# Reshaping an antibody interface on an SDR family oxidoreductase

Our target was an SDR family NAD(P)-dependent oxidoreductase from Bacillota, possibly just one domain of it: MKNILITGAANGIGYYLARQLLSEGYNVTVLDLKTDNLSSLCEEYDSLFSLTCDVRDLKQMEICVSKSVKKYGSIDCAVHNA

We started from this antibody Fv: VH: QVQLVQSGAEVKKPGSSVKVSCKASGGTFRNSFISWVRQAPGQGLEWMGSIILSYRTANYAQKFQGRVTITADESTSTAYMELSSLRSEDTAVYYCARKDSSGNQHWGQGTLVTVSS VL: DIQMTQSPSSVSASVGDRVTITCRASQGTIYRVNWYQQKPGKAPKLLIYAASNLESGVPSRFSGSGSGTDFTLTISSLQPEDFATYYCQQPGKVRTFGQGTKVEIK

A model of the two together, with the target as the first chain:
Amino acid sequence: MKNILITGAANGIGYYLARQLLSEGYNVTVLDLKTDNLSSLCEEYDSLFSLTCDVRDLKQMEICVSKSVKKYGSIDCAVHNA
Amino acid sequence: QVQLVQSGAEVKKPGSSVKVSCKASGGTFRNSFISWVRQAPGQGLEWMGSIILSYRTANYAQKFQGRVTITADESTSTAYMELSSLRSEDTAVYYCARKDSSGNQHWGQGTLVTVSS
Amino acid sequence: DIQMTQSPSSVSASVGDRVTITCRASQGTIYRVNWYQQKPGKAPKLLIYAASNLESGVPSRFSGSGSGTDFTLTISSLQPEDFATYYCQQPGKVRTFGQGTKVEIK
């Protein structure tokens, strides 16, 4: 199962991309400053993993990437949409 | 740290309604949903419906459409399931379960509802 | 709503045996199933989500696979604590369970 990481996916184009990837059977990690908008995707798709992350902060990014790798394995694709 | 505490056992007459509560403590109410699952004695698990806590949007199994209402109160971190027009076959243990976007799942202790005349 | 049919209804097995449980959806689905374990008097416990992801704290002897209509839970070497009833579940907004498979001591 491929692990896709997306920044800025709580709204807009990133949200649409996350939803499409989940529907295709990927594991998806979303990093955003706010994750409240992801409740509907969380209800529908069990392979969504969302983390509150300020992508401008390298230490937070390292922690969040590590959590995604621990959960789903190596990241197969990263999309920087933030 | 997340715990779900359900209301106590109830004995009901046929034709009445029951409302079971499920209070969440720990974690955030947002970015999560509560499911309701029942299990009749000696039977399998039966999903009844769910609610997204922040939106209060509910989805129901077709079997229970029209008899079940699932609601939530964000101020008390409590979800409710109300089942109307009770029949003897509604005798079951009713569970709530919470899942959040961090991948955690927690179950309540179950509430026995007995429907008898 | 999609119906989920498990096979077999029960399995009589010994410690160390390999146990395979299957789950079939009534029609093809983009959703990958979850697997739950339940012991008497206890709430169900999630083992596998999205067909093959192992829930945190679940032993590696549990594995899942499948897509479309056919899904499998495998216990590679049955342990005493694994005697329980197992349920598959179609996820999504409507979350139908299979009827269950009881794994019993031989």

The site centered on a helical stretch carrying S39, S40, C42, E43 and E44, followed by a loop with Y45 and D46 and a strand from L48 to L51. Antibody residues here carry HC or LC, for heavy or light chain, and are numbered sequentially along each chain. Residues without a prefix are the target's.

All structures and binding outcomes were predictions from modeled interfaces, not measurements. Each variant was compared with the parent sequence, the best design up to that point.

## 1. HC I52D and HC S101L

With HC I52D and HC S101L, predicted affinity rose. In CDR-H3, the serine had only grazed the target, whereas leucine packed against T35, S39 and C42 and formed a backbone-to-backbone hydrogen bond with S50. In CDR-H2, aspartate traded isoleucine's packing on S39, S40 and E43 for a hydrogen bond to S39, despite the like charge of E43 nearby. LC Y49 lost its hydrogen bond to K71.

The leucine plausibly filled space that serine left empty, but neither mutation was tried alone. Both entered the parent sequence.

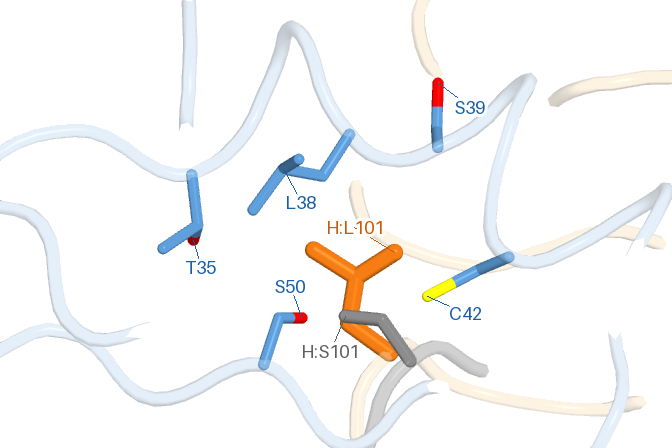
HC S101L beside T35, L38, S39, C42 and S50, with the old side chain gray, the new one orange and the target's residues blue. Throughout, dashed lines are the polar contacts of just the one model drawn; the text goes by what most predictions agree on, which may be fewer bonds.

## 2. LC Y31R

After LC Y31R, the model showed affinity on a par with the parent sequence. This CDR-L1 tyrosine had hydrogen-bonded to E44 and packed on E44 and Y45. Arginine merely brushed E24, while LC K93 gained packing on E43. A positive charge near acidic residues may have offset the losses. We kept the tyrosine.

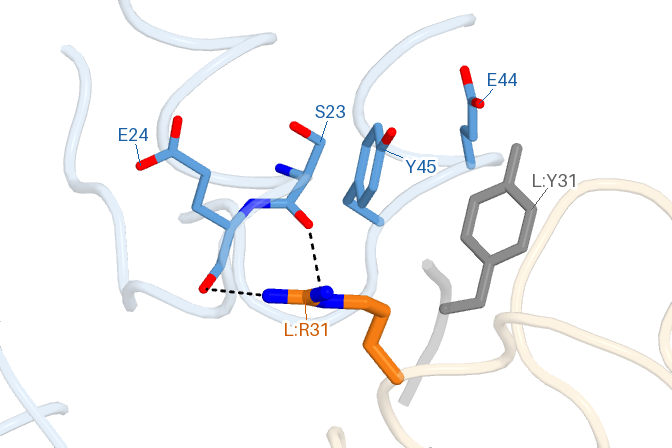
LC Y31R with S23, E24, E44 and Y45.

## 3. HC K99Y

With HC K99Y, the antibody was expected to bind far less tightly. The CDR-H3 lysine had formed a salt bridge with D46 and a hydrogen bond to the C42 backbone. The variant could not be placed reliably, so its contacts were unknown. A bulky, neutral ring was presumably a poor substitute for a flexible cation beside aspartate, and lysine stayed.

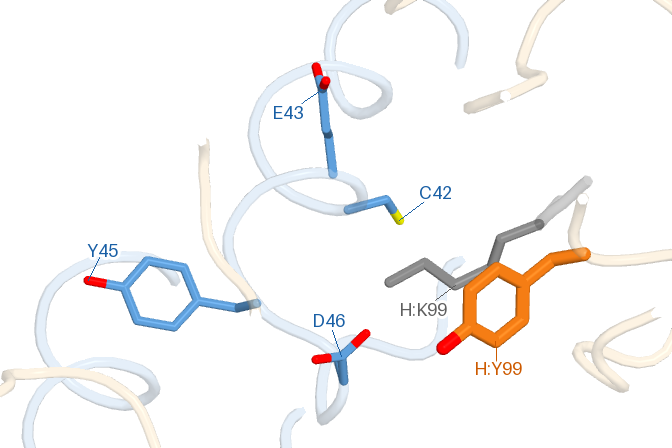
HC K99Y laid onto the earlier design's pose, with C42, E43, Y45 and D46.

## 4. LC G92N

Carrying LC G92N, the antibody was predicted to bind much less readily. The CDR-L3 glycine had made a backbone-to-backbone hydrogen bond with E44, but asparagine hardly reached E43 or E44. LC Y49 regained its bond to K71 and LC A50 packed on S47, without rescuing the variant. Glycine allows close approaches and unusual backbone angles, which this loop may have needed. It remained in place.

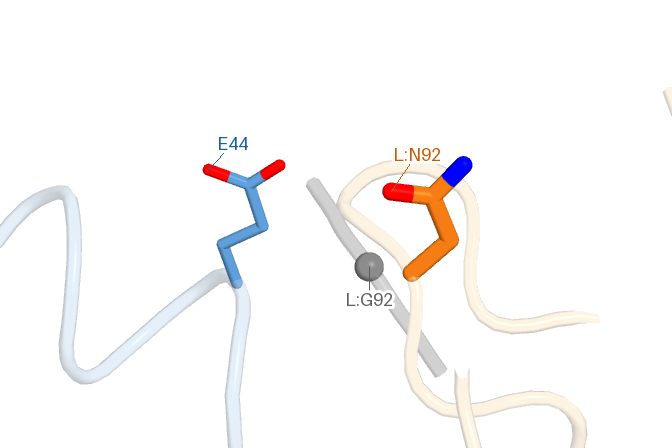
LC G92N beside E44.

## 5. LC Y31F

Owing to LC Y31F, the modeled complex weakened. Without the hydroxyl, both the hydrogen bond to E44 and the ring's packing on E44 and Y45 disappeared, although LC K93 again packed on E43. Arginine had given up the same contacts at no evident cost, so their loss was not the whole explanation. Perhaps this position needed a polar tip. Tyrosine stayed.

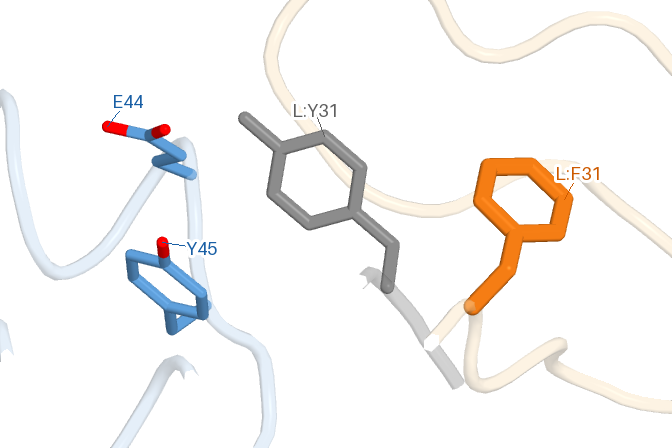
LC Y31F with E44 and Y45.

## 6. HC D52E

HC D52E seemed not to matter for predicted binding. Glutamate kept the hydrogen bond to S39, added packing there and avoided aspartate's close approach to E43. HC S54 bonded to S39 and HC L101 packed on S50, but HC K99 lost its bond to the C42 backbone. Either acid apparently served, and we retained aspartate.

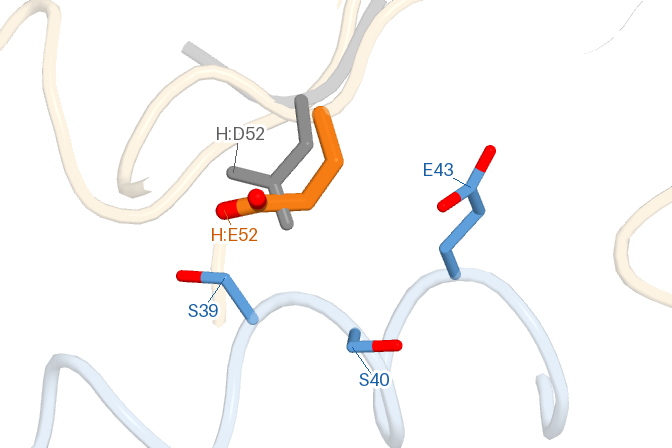
HC D52E with S39, S40 and E43.

## 7. HC S50F

With HC S50F, computed affinity fell sharply. The CDR-H2 serine had hydrogen-bonded to E43, whereas phenylalanine could only pack against it. Other contacts shifted: LC R95 gained a salt bridge with E43, while HC F33 lost its packing on C42 and HC L101 lost its packing on S39. The ring probably crowded the interface while depriving a carboxylate of its hydroxyl partner. Serine was kept.

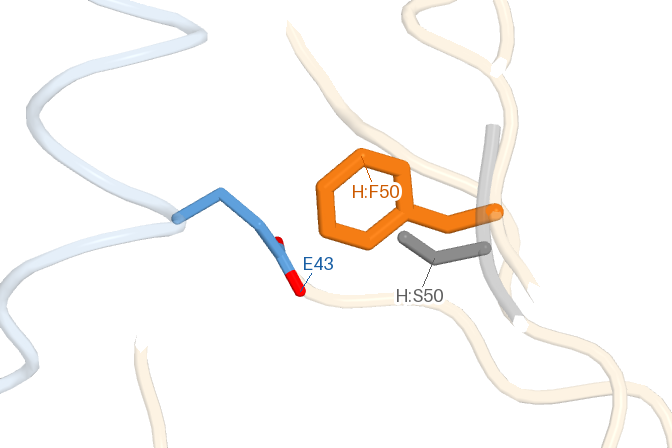
HC S50F beside E43.

## 8. LC G92R

After LC G92R, the model showed a large loss in affinity. Glycine had bonded to the E44 backbone, but the arginine variant had no dependable binding geometry. Although a cation might seem suited to this acidic patch, the result again suggested little tolerance for a side chain here. The parent sequence stood.

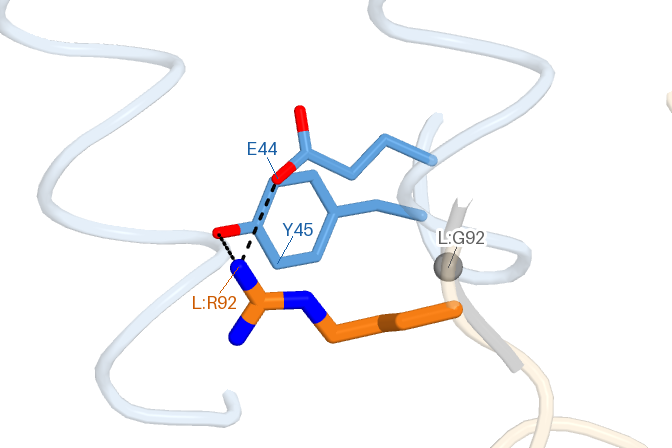
LC G92R with E44 and Y45.

## 9. HC S102E

With HC S102E, the antibody was expected to bind more tightly. This CDR-H3 serine had packed on F49, and glutamate extended that packing to L51. LC K93 also gained packing on S40. No new salt bridge appeared, so the benefit may have come from the longer side chain lying along the hydrophobic strand residues. This variant became the parent sequence.

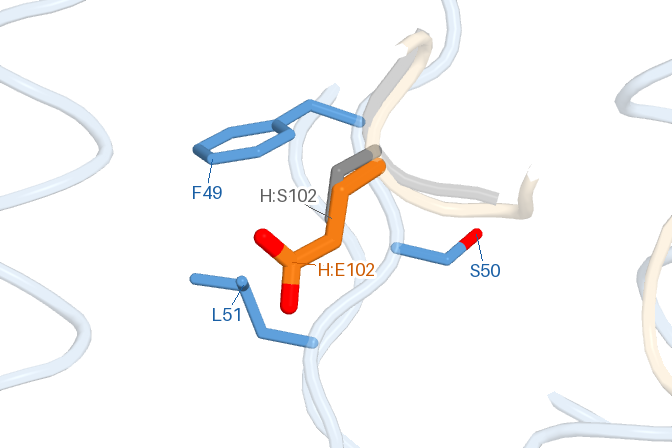
HC S102E with F49, S50 and L51.

## 10. LC G92D

Carrying LC G92D, the antibody was predicted to bind far less readily. In the new parent sequence, glycine only skimmed E43 and E44, and aspartate made no lasting contact. Neighboring LC K93 lost its hydrogen bond to S40 and its packing on S40 and E44. Charge repulsion may have contributed, but neutral and positive replacements had also fared badly, pointing toward loop shape or space. Glycine stayed.

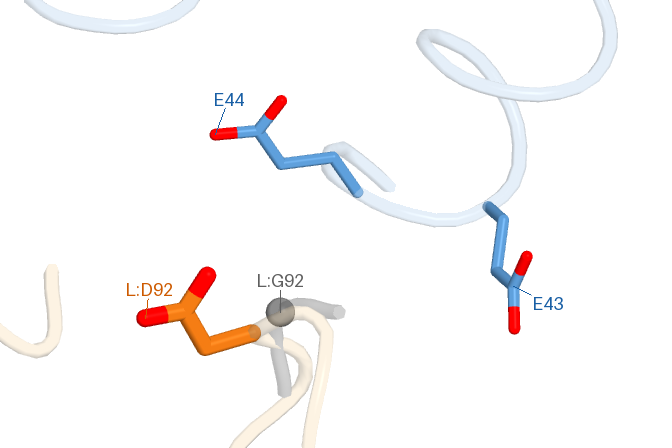
LC G92D with E43 and E44.

## 11. LC I30V

With LC I30V, the modeled complex held about as before. The CDR-L1 isoleucine had packed on S23 and Y45, while the shorter valine only grazed S23. That packing apparently contributed little. The mutation was not carried forward.

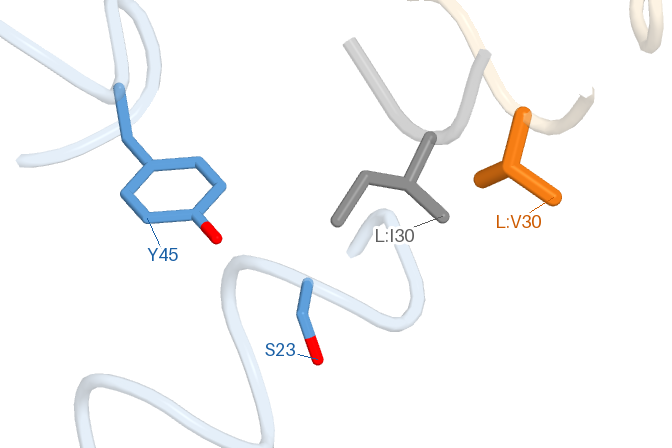
LC I30V with S23 and Y45.

## 12. LC Y49D and LC G92N

LC Y49D with LC G92N seemed to hurt predicted binding severely. The framework tyrosine had packed on D46 and Y72 and hydrogen-bonded to K71. Aspartate formed a salt bridge with K71, but brought a like charge close to D46. The asparagine packed on Y45, while LC Y31 lost its hold on E44.

LC G92N alone had already been very costly in an earlier parent sequence, so the aspartate's own effect remained unclear. Neither mutation was kept.

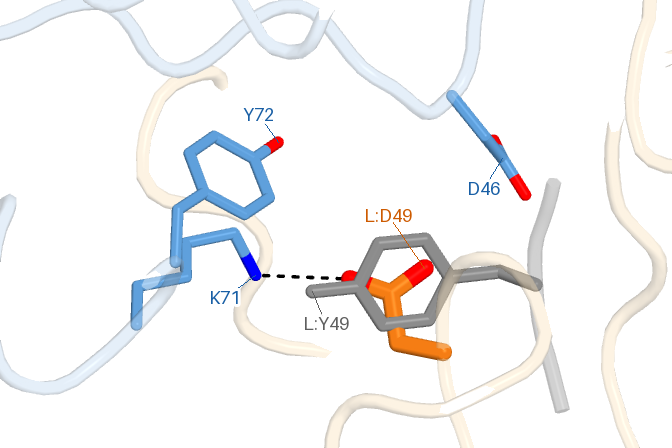
LC Y49D with D46, K71 and Y72.

## 13. HC T28N

With HC T28N, predicted affinity stayed about where it was. Neither residue at this CDR-H1 position made a persistent contact with the target, so exchanging one polar side chain for another presumably changed little. Threonine remained.

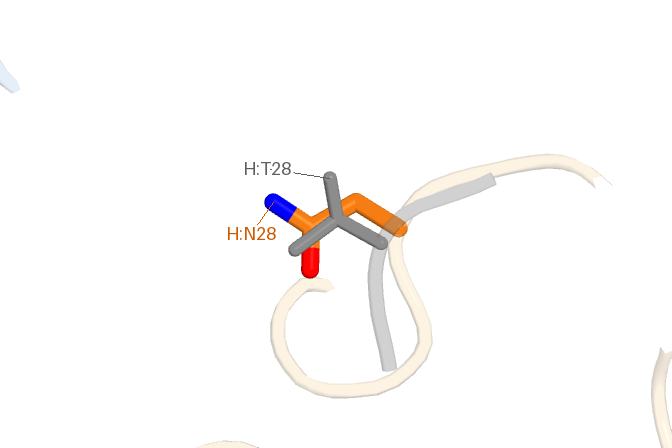
HC T28N, with no target residue near enough to draw.

## 14. HC L101E and LC Y31G

After HC L101E and LC Y31G, the model showed a steep loss in affinity. The leucine had packed on T35, S39 and C42 and bonded to the S50 backbone, while the tyrosine had engaged E44 and Y45. The variant yielded no trustworthy complex. Burying a charge and removing a ring could each have hurt, but their effects could not be separated. We discarded both mutations.

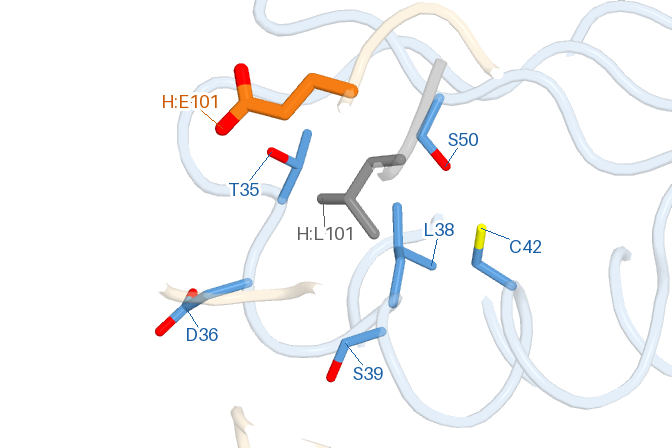
HC L101E laid onto the earlier design's pose, with T35, D36, L38, S39, C42 and S50.

## 15. HC N31T

With HC N31T, the antibody was expected to bind about as tightly. The CDR-H1 asparagine had rested against D36, which threonine scarcely reached. This contact seemed dispensable, and the parent sequence was unchanged.

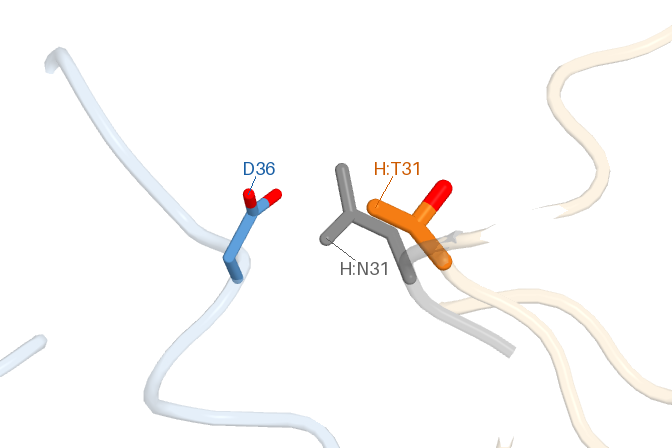
HC N31T beside D36.

## 16. LC P91G

Carrying LC P91G, the antibody was predicted to bind more readily. Both proline and glycine at this CDR-L3 position only brushed D46. LC A50 gained packing on S47, while HC K99 lost its bond to the C42 backbone. These contacts did not clearly explain the gain, though removing proline's constraint may have let the loop settle better. We kept the mutation.

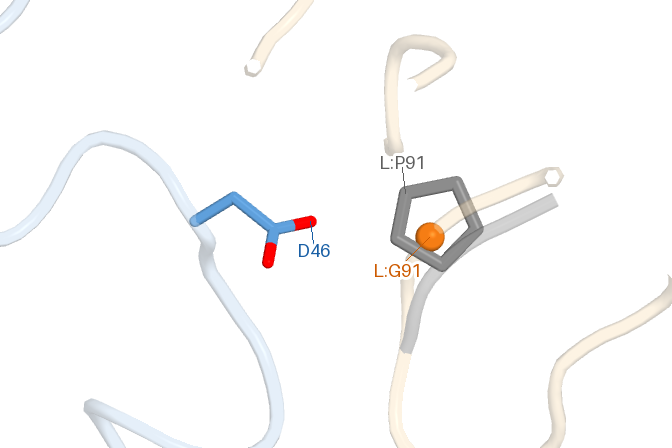
LC P91G beside D46.

## The resulting design

The best design combined HC I52D, HC S101L, HC S102E and LC P91G. It had a confidently modeled interface and was predicted to bind far better than the starting antibody.

Its sequence was: VH: QVQLVQSGAEVKKPGSSVKVSCKASGGTFRNSFISWVRQAPGQGLEWMGSIDLSYRTANYAQKFQGRVTITADESTSTAYMELSSLRSEDTAVYYCARKDLEGNQHWGQGTLVTVSS VL: DIQMTQSPSSVSASVGDRVTITCRASQGTIYRVNWYQQKPGKAPKLLIYAASNLESGVPSRFSGSGSGTDFTLTISSLQPEDFATYYCQQGGKVRTFGQGTKVEIK

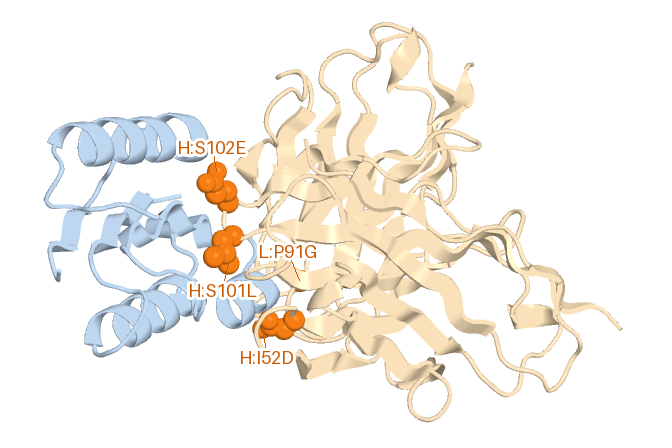
The whole final complex, with the target pale blue, the antibody pale orange and the side chains that differ from the start as orange spheres.

## What this target wants

The predictions favored positive and hydrogen-bonding partners for the acidic stretch from E43 to D46: lysine at HC 99, a small hydroxyl at HC 50, and tyrosine or arginine at LC 31. LC N34 and LC R95 also engaged D46, though neither was varied.

Toward the strand, they favored a longer side chain, glutamate, at HC 102 against F49 and L51. The best design also had hydrophobic leucine at HC 101 and an acid at HC 52 bonding to S39, although their individual contributions were unresolved. In CDR-L3, glycine was preferred at both LC 91 and LC 92. HC 28, HC 31 and LC 30 tolerated the conservative mutations tried.

The models argued against aromatic rings at HC 50 or HC 99, phenylalanine at LC 31, and every replacement tried at LC 92, whatever its charge.